# Minibinder mutations against a Rhodococcus isochorismatase-like protein

The target is the isochorismatase-like domain-containing protein from Rhodococcus sp. WMMA185.

Target sequence: MGTRAALIIIDLQVGYMAEAAGTGDVVQTIQALRAKAKATGVPVVFIQHEESGFGPGDLGWEIAFPVSVDETVVRKRSADSFLDTDLEERLHALGVKSIVVTGYSTEYCVDSTARSALSLGFDVVIVADGHMTSVSTDGSSALTADQVVRHHNNIFGTITYAGRSCTVVPASELTF

Starting binder: GRTAREWFEILMQIARTYNADPESIAELEELFEEILDEAEESGDGDEDEAARRMLRAVMDLLEALQ

All structures and binding effects here come from a prediction model and are informed guesses, not measurements.

## Step 1: R2L, I10W, Q66V

The starting binder is the first template. Its Arg2 grazes target Gly15 and Ala18, Ile10 rests on target Ala18, and Gln66 hydrogen-bonds to the backbone of target Pro66. Following these mutations, the binder is predicted to bind far less tightly.

No reliable pose emerges. Added bulk at position 10 or the lost terminal hydrogen bond could contribute, but the cause is unresolved. The template stays.

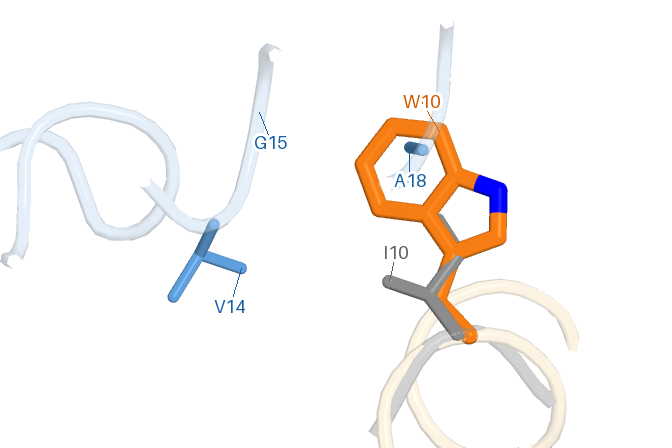
I10W near target Val14, Gly15 and Ala18, with the variant overlaid on the earlier pose (old side chain gray, new orange, target residues blue). Dashes in these pictures mark polar contacts in a single prediction; the discussion ignores those that don't recur across predictions.

## Step 2: Y18F, R52Y, L55Y

Binder Tyr18 lies against target Val27, Gln31 and Phe65. Binder Arg52 and Leu55 both touch target Leu59, and Leu55 also meets target Glu62. The predicted outcome is a more stable complex.

Phe18 keeps the same partners. Tyr52 packs against target Leu59 and Glu62, hydrogen-bonding to Glu62 and the Leu59 backbone. Tyr55 adds target Val14 and a hydrogen bond to the target's Ile63 backbone. Tyrosine probably suits this patch because it can both cover nonpolar surface and satisfy polar groups. This becomes the template.

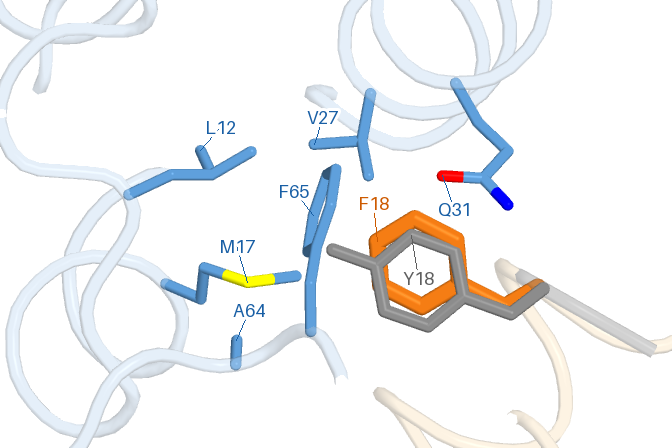
Y18F among target Met17, Val27, Gln31 and Phe65.

## Step 3: F18L, Y52D, L62K

Binder Phe18 and Tyr52 hold the contacts just described, and binder Leu62 rests on target Pro66. The mutant is classed as strongly affinity-reducing in the prediction.

Its placement is too uncertain to read contacts from. Trading aromatic rings for smaller groups while adding charges plausibly undermines the packing. The template is kept.

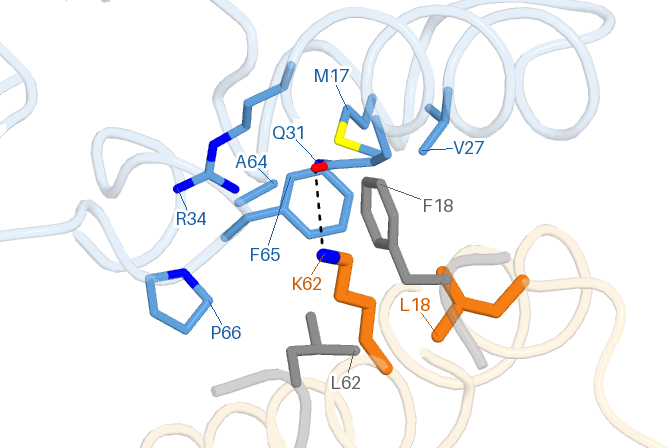
L62K and F18L near target Val27, Gln31, Arg34, Phe65 and Pro66.

## Step 4: Q13E, A51I, Q66R

Binder Gln13 has no steady partner, Ala51 brushes target Leu59, and Gln66 bonds to the target's Pro66 backbone. If these mutations are made, the binder is expected to bind much worse.

Glu13 remains unengaged, while binder Ile51 and Leu11 pack against target Leu59. Arg66 hydrogen-bonds to target Ser68 but sits close to target Arg34, so repulsion between positive charges may outweigh the added packing. The template stands.

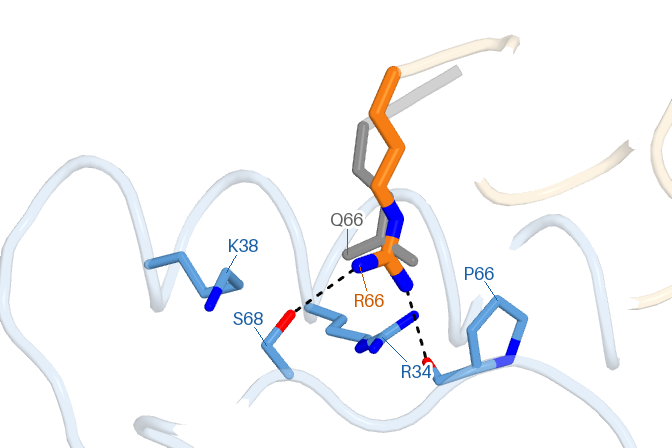
Q66R beside target Arg34, Lys38, Pro66 and Ser68.

## Step 5: Q13H, F32L, D48M

None of binder Gln13, Phe32 and Asp48 touches the target steadily. With these mutations, the binder is predicted to bind more tightly.

His13 hydrogen-bonds to target Thr23, and Met48 settles on target Leu59, as does binder Leu11. Leu32 stays off the interface. Replacing an acid with a flexible nonpolar chain likely helps bury the target's leucine, though the histidine may contribute too. All three mutations enter the template.

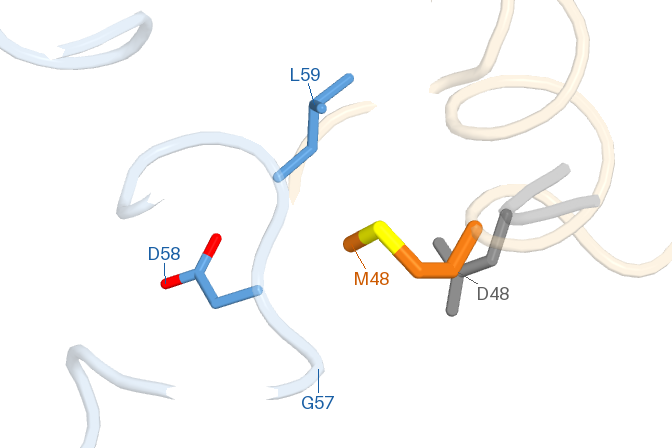
D48M beside target Gly57, Asp58 and Leu59.

## Step 6: I14T, A51V, L62I

Binder Ile14 fits against target Val14, Met17 and Ala64. Binder Ala51 skims target Leu59, and Leu62 lies on target Pro66. The computed outcome is a destabilized complex.

Val51 packs against target Leu59 and Ile62 keeps Pro66, but Thr14 only grazes target Val14 and Ala64. Binder Trp7 loses target Val14, and binder Thr17 loses target Gly24 and its backbone hydrogen bond to Gln28. A smaller, polar residue at position 14 may loosen the binder's first helix. The template is unchanged.

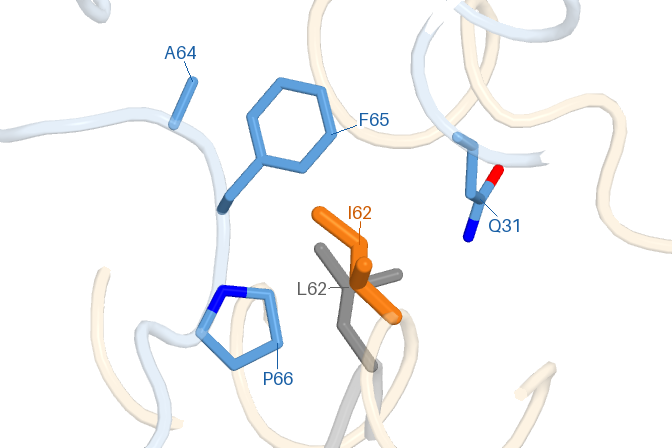
L62I near target Gln31, Ala64, Phe65 and Pro66.

## Step 7: L11Y, M48N, L62M

Binder Leu11 and Met48 both cover target Leu59, while binder Leu62 touches target Pro66. The prediction classes this mutant as sharply affinity-reducing.

Tyr11 shifts to target Val14, and Asn48 hardly reaches Leu59. Met62 adds target Phe65, but binder Phe18 loses target Val27, and Tyr52 stops packing against target Gly57 and Asp58. Uncovering the target's Leu59 is a likely cost. The template remains.

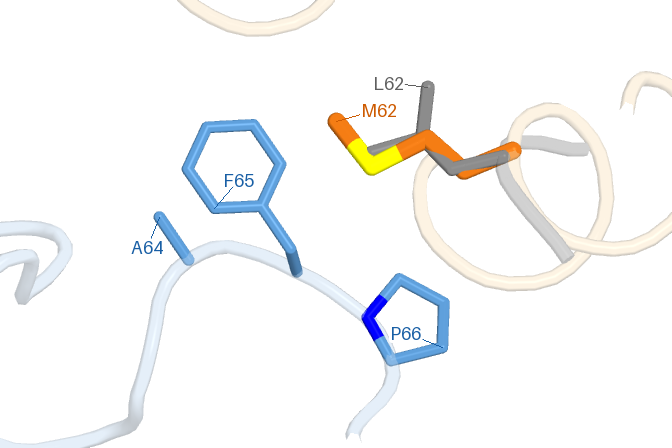
L62M beside target Ala64, Phe65 and Pro66.

## Step 8: T17S, N19G, E63A

Binder Thr17 touches target Gly24 and makes a backbone hydrogen bond with target Gln28, which binder Asn19 brushes. Binder Glu63 lies against target Pro66. If these mutations are made, modelled binding is better.

Ser17 keeps the hydrogen bond and packs against target Val27. Gly19 still only skims target Gln28, and Ala63 retains Pro66. Smaller side chains may let the helix ends settle, but such modest contact changes do not clearly explain the gain. This is the new template.

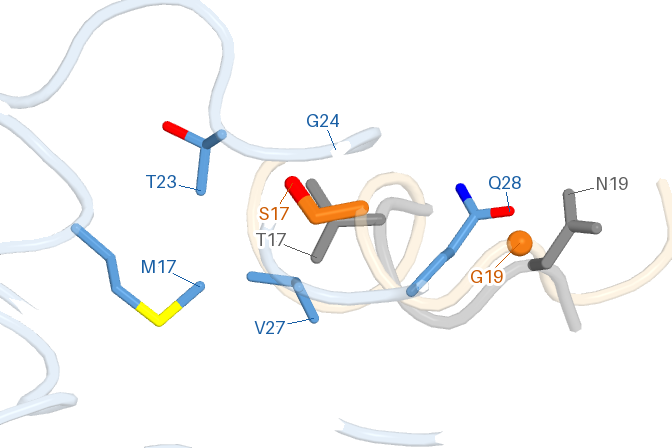
T17S and N19G near target Thr23, Gly24, Val27 and Gln28.

## Step 9: S17N, A51N, Y55W

Binder Ser17 engages target Val27 and Gln28, and Ala51 grazes target Leu59. Binder Tyr55 spans target Val14, Leu59 and Glu62 and bonds to the Ile63 backbone. After these mutations, predicted binding is much weaker.

Asn17 trades target Val27 for Gly24, and Asn51 adds nothing. Trp55 loses target Val14 and the hydrogen bond. Binder Met48 leaves target Leu59, and Tyr52 loses its Asp58 packing and Leu59 backbone bond. Tryptophan, bulkier and without a hydroxyl, may fit poorly and displace its neighbors. The template stays.

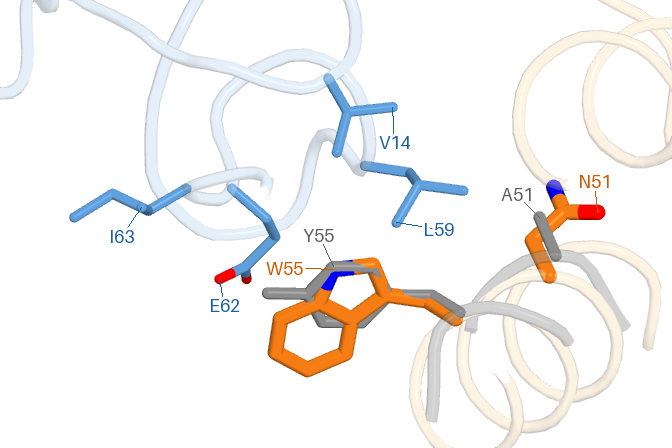
Y55W and A51N near target Val14, Leu59, Glu62 and Ile63.

## Step 10: M48W, M59K, L62V

Binder Met48 covers target Leu59, binder Met59 lies across target Ala64, Phe65 and Pro66, and binder Leu62 shares that proline. These mutations are predicted to destabilize the complex.

Trp48 exchanges its packing for a hydrogen bond to the target's Gly57 backbone. Val62 keeps target Pro66, but Lys59 only skims the nonpolar patch, which probably disfavors a charge. Binder His13 and Ser17 gain bonds to target Thr23, while binder Ile14 and Tyr52 shed contacts. The template is retained.

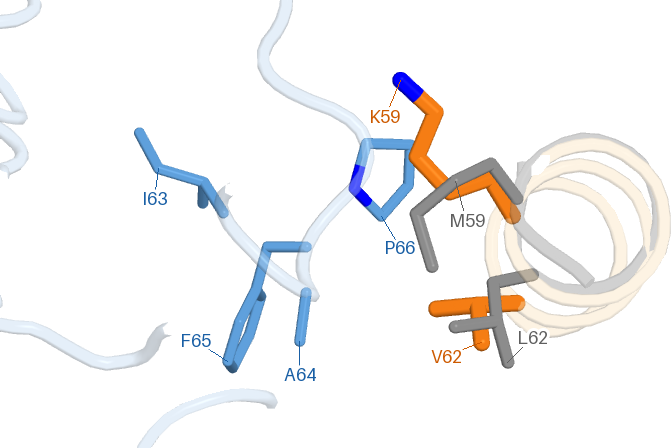
M59K and L62V along target Ile63, Ala64, Phe65 and Pro66.

## Step 11: I10V, F18Q, A51D

Binder Ile10 rests on target Ala18, Phe18 meets target Val27, Gln31 and Phe65, and Ala51 brushes target Leu59. The mutant's computed classification is affinity-reducing.

Val10 and Asp51 contact what their predecessors did. Gln18 keeps its partners and adds hydrogen bonds to target Gln31 and the Ala64 backbone. However, binder Ser17, Met48 and Tyr52 lose packing against target Val27, Leu59 and Asp58, respectively. The new bonds may not repay burying an amide, or Asp51 may be unfavorable near target Asp58. The template holds.

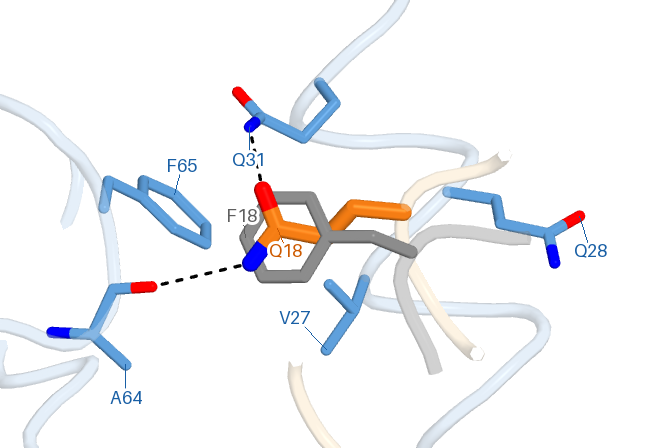
F18Q among target Val27, Gln28, Gln31, Ala64 and Phe65.

## Step 12: I10L, I14L, Y52D

Binder Ile10 touches target Ala18, and Ile14 touches target Val14, Met17 and Ala64. Binder Tyr52 packs along target Gly57, Asp58, Leu59 and Glu62, hydrogen-bonding to Glu62 and the Asp58 and Leu59 backbones. If these mutations are made, the binder is expected to bind far worse.

Leu10 gains target Val14, but Leu14 keeps only Ala64, and binder Ser17 loses its bond to target Gln28. Asp52 merely grazes target Leu59, and is probably both too short and unfavorably charged for this acidic patch. The template stays.

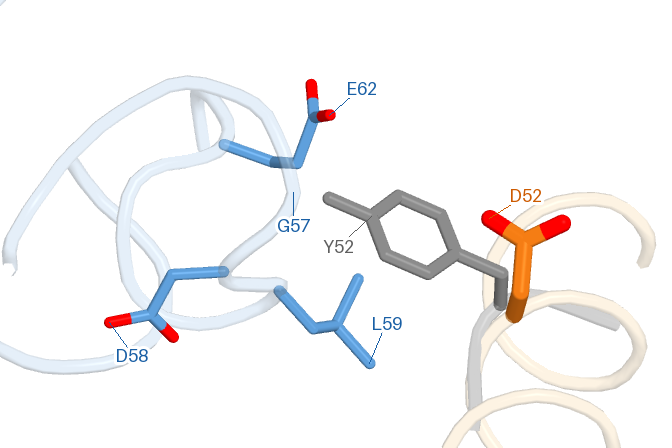
Y52D facing target Gly57, Asp58, Leu59 and Glu62.

## Step 13: H13Q, I14L, Y52E

In this template, binder His13 only brushes target Met17 and Thr23, while binder Ile14 and Tyr52 sit as in step 12. Following these mutations, the binder is predicted to bind much less tightly.

Gln13 has no steady partner, Leu14 again holds only target Ala64, and Glu52 scarcely touches target Leu59. A longer acid does not restore the tyrosine's contacts, and leucine's different branching seems to fit position 14 less well. The template is kept.

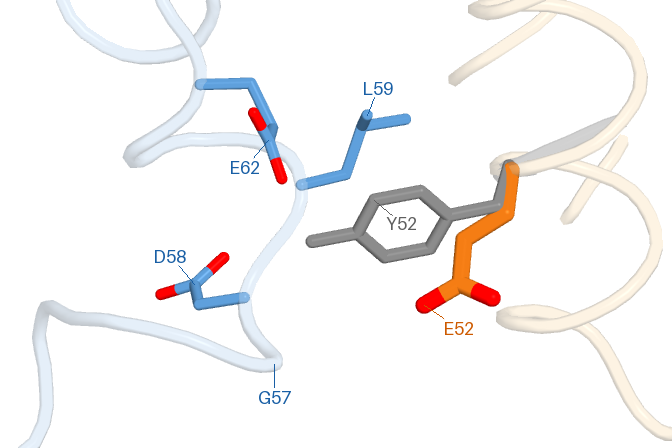
Y52E facing target Gly57, Asp58, Leu59 and Glu62.

## Step 14: I10S, Y52M, A63M

Binder Ile10 rests on target Ala18, Tyr52 lines the target's Gly57 to Glu62 stretch, and Ala63 touches target Pro66. The modelled outcome is a greatly destabilized complex.

Ser10 nearly loses target Ala18, Met63 keeps Pro66, and binder Phe18 gains target Ala64. Met52 packs against target Leu59 and Glu62 without hydrogen bonds, suggesting that nonpolar contact alone cannot replace tyrosine. The template stands.

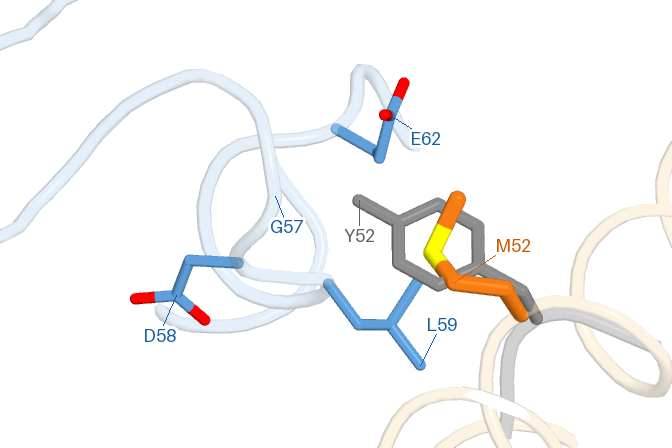
Y52M beside target Gly57, Asp58, Leu59 and Glu62.

## Step 15: S17M, Y52F, Y55A

Binder Ser17 engages target Val27 and Gln28, while binder Tyr52 and Tyr55 pack and hydrogen-bond around target Leu59 and Glu62. This mutant is predicted to be strongly affinity-reducing.

The binder's new Met17 packs against target Met17, Gly24 and Val27 but lacks the Gln28 bond. Phe52 preserves the tyrosine's packing without its hydrogen bonds, and Ala55 retains only target Leu59. The lost bonds and the gap at position 55 probably both matter. The template remains.

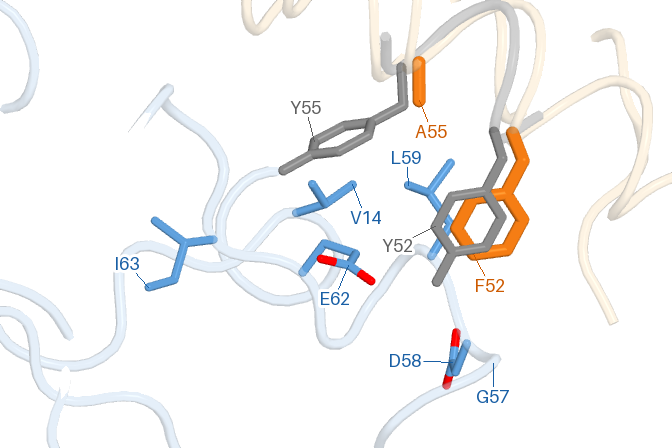
Y52F and Y55A near target Val14, Asp58, Leu59, Glu62 and Ile63.

## Step 16: W7I, Y52K, A63Y

Binder Trp7 covers target Val14, Leu59 and Gly60, Tyr52 holds its usual network, and Ala63 touches target Pro66. If these mutations are made, predicted binding is worse.

Ile7 keeps only target Leu59, and Lys52 finds no steady partner despite the nearby acids. Tyr63 adds packing and a backbone hydrogen bond with target Val67. Binder His13 and Phe18 gain contacts, while binder Ser17, Met48 and Met59 lose some. The gains apparently cannot offset removing the aromatic rings around target Leu59. The template is unchanged.

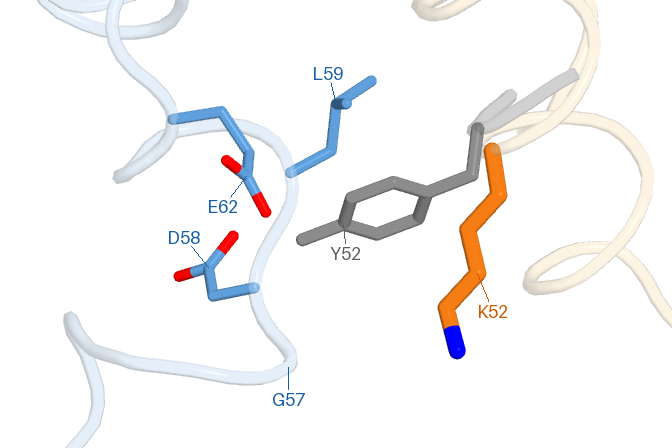
Y52K near target Gly57, Asp58, Leu59 and Glu62.

## Step 17: I10W, L11Y, H13L

Binder Ile10 touches target Ala18, Leu11 touches target Leu59, and His13 skims target Met17 and Thr23. With these mutations, the binder is expected to bind less tightly.

Trp10 spreads over target Val14, Met17 and Ala18, and binder Arg2 and Trp7 also reach Ala18. Tyr11 and Leu13 only graze the target. Binder Ile14 loses target Val14 and Met17, and Trp7 loses target Gly60, suggesting that the larger rings shift the first helix from its seat. The template stays.

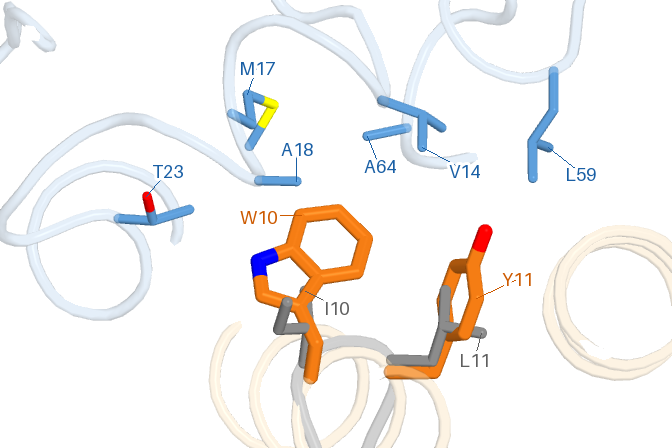
I10W and L11Y near target Val14, Met17, Ala18 and Leu59, with the old binder overlaid on the new pose.

## What the predictions favor

The best design is the step 8 template, carrying Q13H, T17S, Y18F, N19G, F32L, D48M, R52Y, L55Y and E63A. It is predicted to bind far better than the starting binder, with a confidently modelled interface.

Final binder: GRTAREWFEILMHIARSFGADPESIAELEELLEEILDEAEESGDGDEMEAAYRMYRAVMDLLAALQ

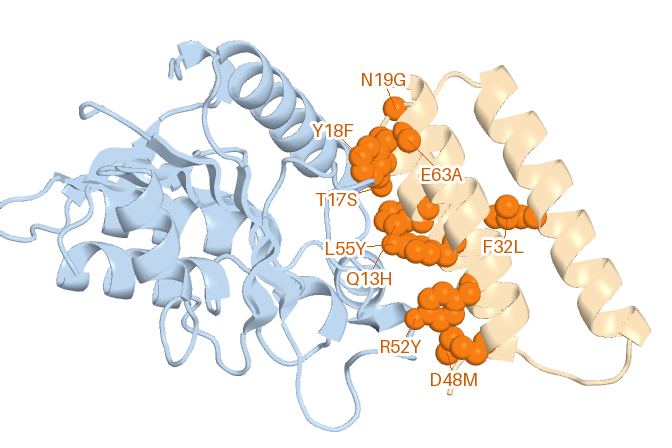
The final complex, with the target pale blue, the binder pale orange and side chains that differ from the start as orange spheres.

Mutations always come in groups here, so individual preferences are inferences. The predictions favor surrounding target Leu59 with binder Trp7, Leu11, Met48, Tyr52 and Tyr55. Tyrosine suits positions 52 and 55, apparently by pairing ring packing with hydrogen bonds to the target's backbone and, at 52, to Glu62.

Elsewhere on the binder, they favor isoleucine at 10 and 14 against target Ala18, Val14 and Met17, a small residue at 17 beside target Val27 and Gln28, and phenylalanine at 18 against target Val27, Gln31 and Phe65. Nonpolar side chains at binder positions 59, 62 and 63 cover the target's Ala64 to Pro66 stretch.

The predictions argue against replacing either tyrosine, placing large rings at binder positions 10 and 11, putting polar or charged groups at 14, 48 or 59, and bringing a positive charge close to target Arg34.